# Design review: a minibinder against YrbL

The starting design was an 81-residue helical minibinder modelled against the PhoP regulatory network protein YrbL from Vibrionales.

Starting design: GKKEYEKKFYLMMRLYIYLVENEDNLTKEEKSLYKKLKKRFYDFAELSKSGKYTDEENLKFATEGDLYDEAKDYMKRNGLN

Target: MSKILMLGGTAILGSGNERVCYIHPDNPKLCVKVYHTQDEIFKHTKVMRQQNEMEFFYFRSLSLRKVPFLYLPRCYGWVETDLGRGLLFDRIVNDDGSPSQSITELMVQGKISKSEVVEILNNIGDYLNQYKVNICDVNPDHILMQNVNGELIPKIIDGVGSRYNNWKLYIISYCPYFSKKKIKHQWDKMKSMVLGA

The predicted pose of the binder on its target:
Amino acid sequence: MSKILMLGGTAILGSGNERVCYIHPDNPKLCVKVYHTQDEIFKHTKVMRQQNEMEFFYFRSLSLRKVPFLYLPRCYGWVETDLGRGLLFDRIVNDDGSPSQSITELMVQGKISKSEVVEILNNIGDYLNQYKVNICDVNPDHILMQNVNGELIPKIIDGVGSRYNNWKLYIISYCPYFSKKKIKHQWDKMKSMVLGA
Amino acid sequence: GKKEYEKKFYLMMRLYIYLVENEDNLTKEEKSLYKKLKKRFYDFAELSKSGKYTDEENLKFATEGDLYDEAKDYMKRNGLN
Repeated sequence: MSKILMLGGTAILGSGNERVCYIHPDNPKLCVKVYHTQDEIFKHTKVMRQQNEMEFFYFRSLSLRKVPFLYLPRCYGWVETDLGRGLLFDRIVNDDGSPSQSITELMVQGKISKSEVVEILNNIGDYLNQYKVNICDVNPDHILMQNVNGELIPKIIDGVGSRYNNWKLYIISYCPYFSKKKIKHQWDKMKSMVLGA
Repeated sequence: GKKEYEKKFYLMMRLYIYLVENEDNLTKEEKSLYKKLKKRFYDFAELSKSGKYTDEENLKFATEGDLYDEAKDYMKRNGLN
């Protein structure tokens, strides 16, 4: 009775140490994050980060706090697949169906100026500070620029939440308290990585 | 040790999450626990951010005193353990 998503053989958006991200086979505006086998994960680490469980918990907590999802994909929860249980998210694609590109890719192509990037990063930083959204992995490749009617909208597709599924996750979820200094420091580093390299 | 403080911390946090999720319908006892736990966890977050103490010390501070026993007793009486 229940449908299982068939991910084997479908297009892969990306792969990390723990997970593979697949384009949803029935909806190109969705993606599914599925763990590698335990053997594959343990080639590089002895401790699973449990990113799917962390992201599910954290994104649910953001919804409970009524954080507007301006610069984040929506998380739709769990789905059963032929490769195991997956976590369903928005796939960030342009309104014409083409793949959205990272800030880095657009700068290399000359499609976005340094001043535009600074403004975008400042807006993201203000958003993170206002809504107390924690970033555990500061990486410009994790910011995709979605083109909607000629406007570029940044979306952070990874590194949101805590590094591990531990007590810190509960604190950032239910006792959100961030120093403006810490967020500014993280984002100044991001700006340096993008602009000064 | 640190593992024992973590066990107490997670029990207190489980109750706190329950209270947050039912915030609109809390009894008088639950409102009292909610206030105490909220303060304890926000204090923990502030101390952890300061870097003044180790994780073990911060967990000890968060779990010491009568509040852990109060939380544990409440959860047992109400089938939340």

The binder's first helix lay along a largely aromatic target surface formed by Trp167, Tyr170, Ile171, Tyr174 and Phe57, with binder Glu21 making a salt bridge to target Arg60. The second helix reached from target Trp167 and Ile171 to Cys175 and Tyr177, and the third touched Trp167. All structures and binding changes here came from a computational assessment of predicted interfaces, not from measurement.

## 1. Glu46Leu

Glu46Leu, in the binder's second helix, ranked lower than the starting design. The glutamate had rested against target Tyr177. The variant could not be placed reliably, so its contacts offered no explanation.

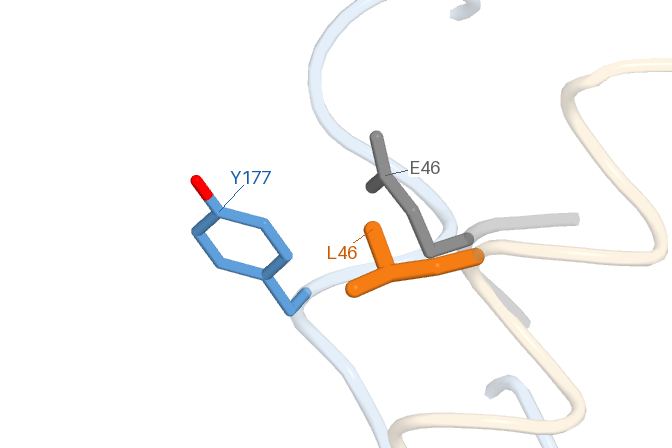
Glu46Leu beside target Tyr177, with the old side chain gray, the new one orange and target residues blue. Each close-up shows one of several predicted models, with close polar atoms joined by dashes; the discussion ignores those that don't recur across predictions.

## 2. Phe9Trp and Tyr10Thr

Together, Phe9Trp and Tyr10Thr in the first helix weakened predicted binding. Binder Phe9 had contacted target Trp167 and Ile171, while Tyr10 lay against target Trp167 and Tyr170 and hydrogen-bonded to the Trp167 backbone. Threonine may have been too short or tryptophan too bulky, but the new pose was uncertain and neither substitution was tested alone.

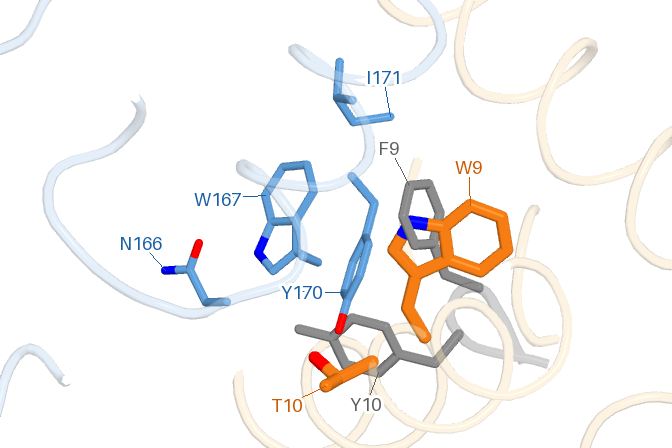
Phe9Trp and Tyr10Thr with target Asn166, Trp167, Tyr170 and Ile171.

## 3. Lys49Glu

Lys49Glu, in the second helix, brought a large predicted gain and became the working design. Both side chains touched target Tyr177, and binder Tyr16 added a contact with target Cys175. That small change hardly explained the gain. Possibly the charge reversal relieved repulsion from target Lys181 and Lys182, although neither formed a salt bridge with the glutamate.

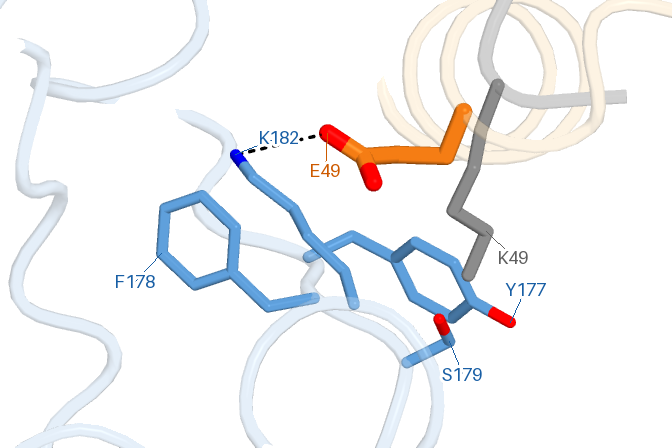
Lys49Glu with target Tyr177, Phe178, Ser179 and Lys182.

## 4. Glu46Leu

Glu46Leu, now made alongside Glu49, again ranked lower and was dropped. Leucine kept the glutamate's contact with target Tyr177, so no lost contact accounted for the result. The position may be partly exposed to water, which would suit a polar side chain.

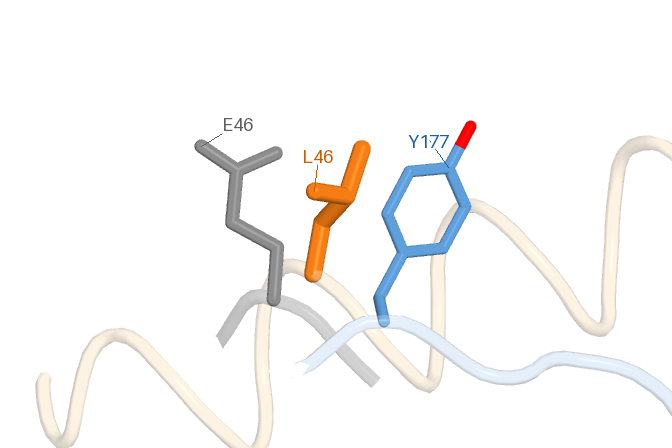
Glu46Leu beside target Tyr177.

## 5. Ala45Thr

Predicted binding was much weaker with Ala45Thr in the second helix. Like alanine, threonine only grazed target Ile171, Cys175 and Tyr177. Elsewhere, binder Met13 reached target Ile171 and binder Tyr42 reached target Tyr177, but the salt bridge to target Arg60 disappeared. The larger, branched side chain may have shifted how the helices sat.

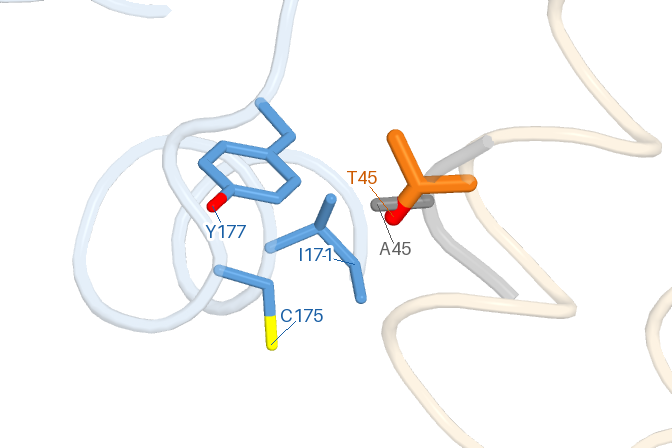
Ala45Thr with target Ile171, Cys175 and Tyr177.

## 6. Phe41Leu and Glu46Lys

The second-helix pair Phe41Leu and Glu46Lys ranked higher and was carried forward. Binder position 41 traded target Ile171 for Tyr174 while keeping Cys175, and position 46 moved from target Tyr177 to Phe178.

The first helix adjusted too. Its Phe9 switched from target Ile171 to Tyr170, and its Tyr10 and Ile17 picked up target Asn166 and Phe57, respectively. Binder Tyr16 lost target Cys175, and binder Val20 drew away from target Tyr174. The smaller leucine may have let the binder settle differently, but the gain belonged to the pair.

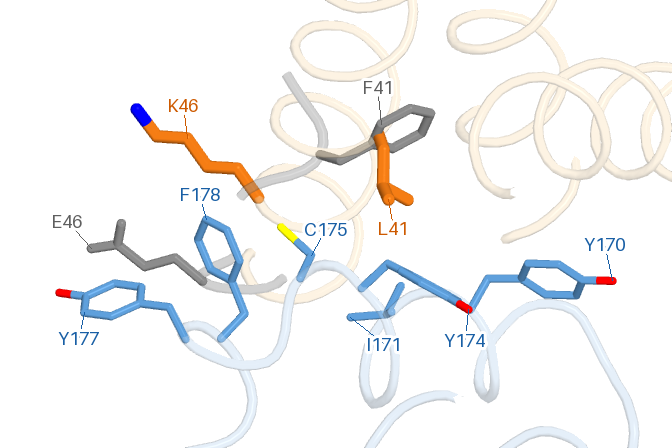
Phe41Leu and Glu46Lys with target Ile171, Tyr174, Cys175, Tyr177 and Phe178.

## 7. Glu21Phe and Tyr42Leu

Combining Glu21Phe in the first helix with Tyr42Leu in the second caused a large predicted loss. Binder Glu21 had paired with target Arg60 and touched Leu64, while binder Tyr42 met target Phe178. No dependable pose emerged. Phenylalanine cannot form the salt bridge and leucine lacks an aromatic ring, so either substitution could have contributed.

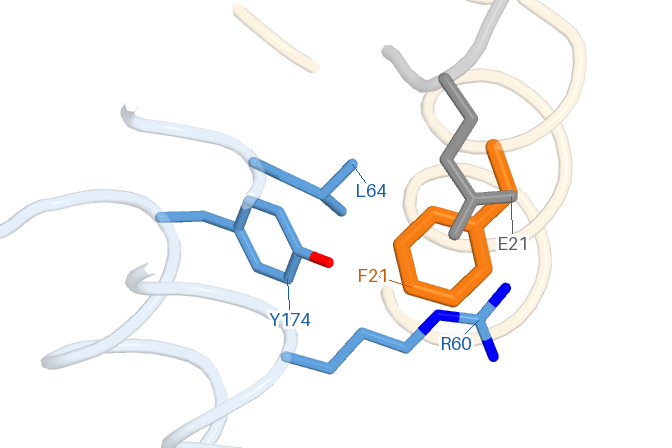
Glu21Phe with target Arg60, Leu64 and Tyr174.

## 8. Ala45Phe

Ala45Phe ranked far below the working design. By this stage, the alanine's methyl group was nestled against target Ile171, Cys175 and Phe178. The variant's placement was uncertain, but the result, like that for threonine, suggested little room for a larger side chain.

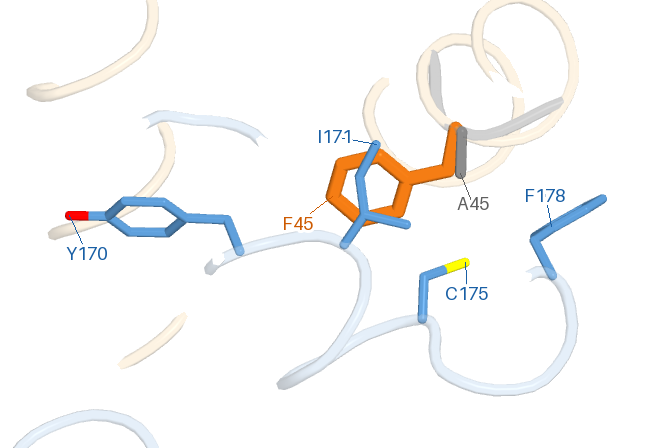
Ala45Phe laid onto the earlier design's pose, with target Tyr170, Ile171, Cys175 and Phe178.

## 9. Tyr42Ile and Asp55Ala

With Tyr42Ile in the second helix and Asp55Ala in the third, predicted binding was much weaker. The original residues had contacted target Phe178 and Trp167, respectively, and the variant had no reliable pose. Replacing binder Tyr42 with an aliphatic residue had again accompanied a loss, though shortening Asp55 could equally have been responsible.

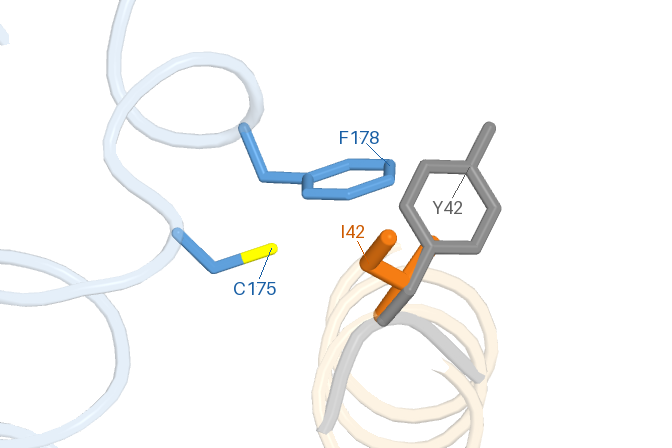
Tyr42Ile laid onto the earlier design's pose, with target Cys175 and Phe178.

## 10. Met13Trp

A large predicted loss followed Met13Trp in the first helix. Tryptophan kept methionine's contact with target Tyr170 and added Tyr174. However, binder Phe9 lost target Tyr170, and binder Leu41 lost target Tyr174 and Cys175. The rigid indole ring probably made room for itself at its neighbours' expense.

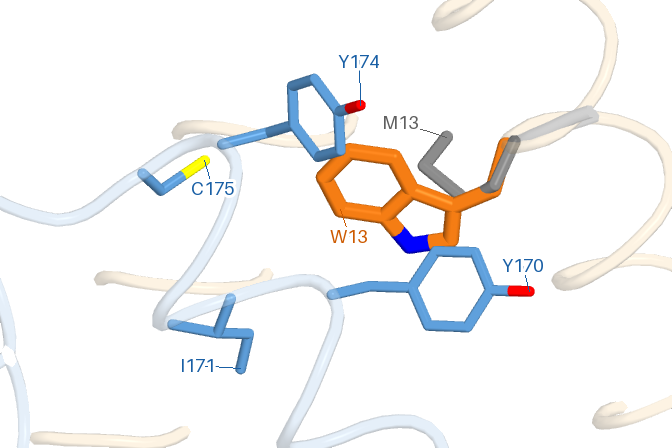
Met13Trp with target Tyr170, Ile171, Tyr174 and Cys175.

## 11. Ile17Met

Ile17Met, in the first helix, left predicted binding essentially unchanged and was not kept. Methionine touched the same target rings as isoleucine: Phe57, Tyr170 and Tyr174. This patch appeared to accept either medium-sized hydrophobic side chain.

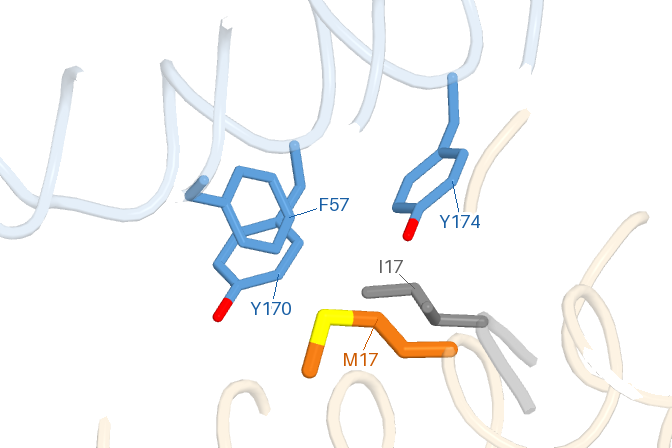
Ile17Met with target Phe57, Tyr170 and Tyr174.

## 12. Ala45Lys and Asp55Trp

The variant carrying Ala45Lys and Asp55Trp ranked far lower. Binder Ala45 had fitted against target Ile171, Cys175 and Phe178, and binder Asp55 against target Trp167. The new contacts could not be established. A long, charged lysine would plausibly clash in alanine's snug site, although the bulky tryptophan may also have mattered.

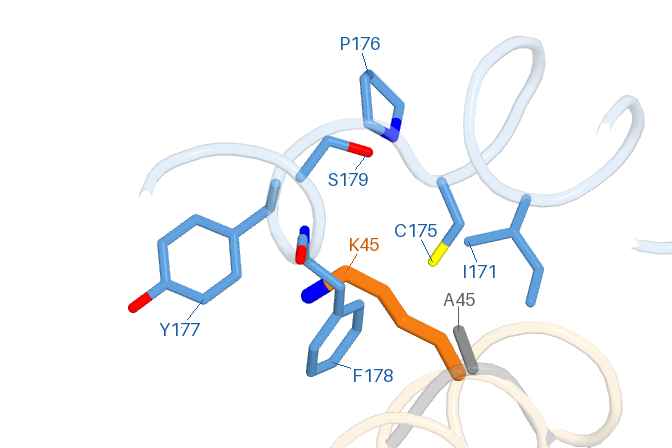
Ala45Lys laid onto the earlier design's pose, with target Ile171, Cys175, Pro176, Tyr177, Phe178 and Ser179.

## 13. Val20Ile

Val20Ile, in the first helix, ranked about level with the working design, which kept valine. Isoleucine turned a glancing touch on target Tyr174 into a fuller contact, but extra hydrophobic surface there seemed to add little.

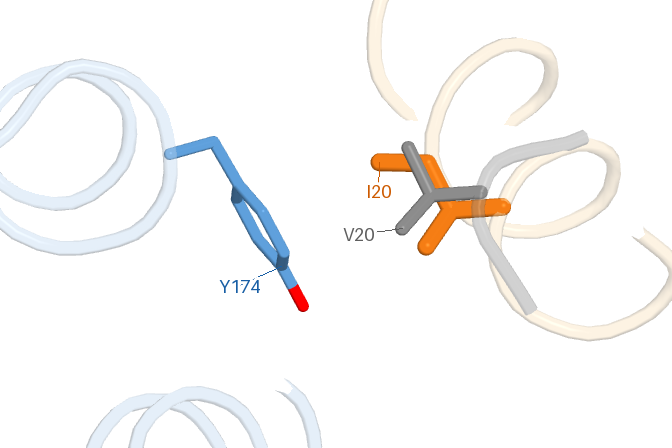
Val20Ile beside target Tyr174.

## 14. Phe44Leu

Phe44Leu, in the second helix, strengthened predicted binding and entered the working design. Leucine retained the contacts with target Trp167 and Ile171, while binder Ser48 and Asn58 newly reached Trp167. The smaller side chain may have allowed the second and third helices to close around that ring.

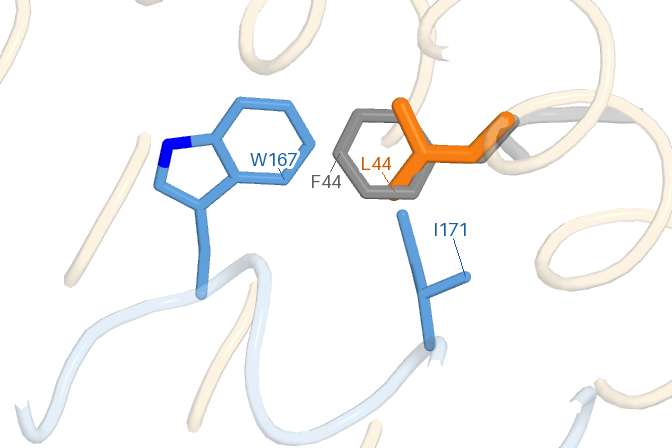
Phe44Leu with target Trp167 and Ile171.

## 15. Tyr10Lys and Leu41Phe

Tyr10Lys, combined with the reversion Leu41Phe, gave a predicted loss and was not kept. Binder Tyr10 had touched target Asn166, Trp167 and Tyr170 and supplied a hydrogen bond to the target backbone, whereas lysine found no consistent partner. Binder Phe41 returned from target Tyr174 to Ile171, keeping Cys175.

Binder Phe9 and Tyr16 regained target Ile171 and Cys175, respectively, and binder Tyr42 moved from target Phe178 to Pro176. Binder Ile17 lost target Phe57, and binder Glu21 lost target Leu64. This partly undid the rearrangement in variant 6, but the effects of the two substitutions could not be separated.

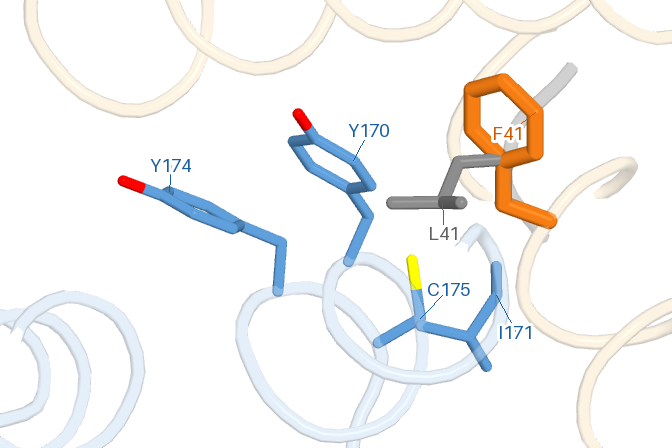
Leu41Phe with target Tyr170, Ile171, Tyr174 and Cys175.

## The final design

Variant 14 was the best overall and ranked far above the start. It carried Phe41Leu, Phe44Leu, Glu46Lys and Lys49Glu, and its interface was predicted with confidence.

Final design: GKKEYEKKFYLMMRLYIYLVENEDNLTKEEKSLYKKLKKRLYDLAKLSESGKYTDEENLKFATEGDLYDEAKDYMKRNGLN

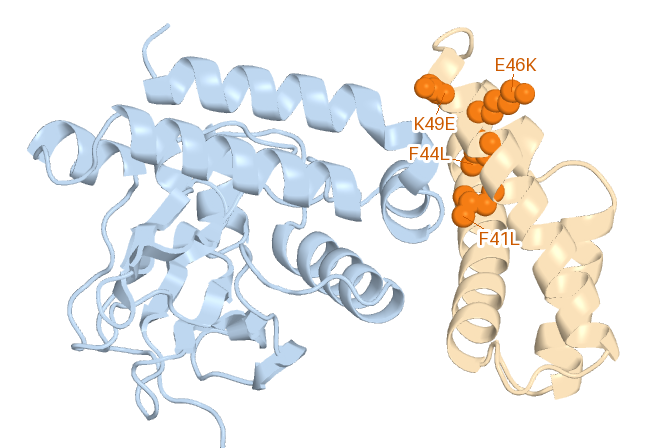
The final complex, with the target pale blue, the binder pale orange and side chains that differ from the start as orange spheres.

## What this target wants from a binder

The predictions favored close hydrophobic coverage of target Trp167, Tyr170, Ile171, Tyr174, Cys175 and Phe178. On the binder's first helix, this came from aromatic Phe9, hydrogen-bonding Tyr10, flexible Met13, and isoleucine or methionine at 17. Position 20 accepted valine or isoleucine. On the second helix, the predictions favored leucine over phenylalanine at 44, a small alanine at 45 and, strongly, glutamate over lysine at 49. Leu41 and Lys46 were supported as a pair.

The best model also included salt bridges from binder Glu21 to target Arg60 and from binder Asp55 to target Lys168, with binder Tyr42 against target Phe178. These binder residues seemed worth keeping, although they were changed only in combinations.

The clearest things to avoid were larger residues at binder position 45, tryptophan at 13 and leucine at 46. In these predictions, side chains that left room for their neighbours generally fared better than added bulk.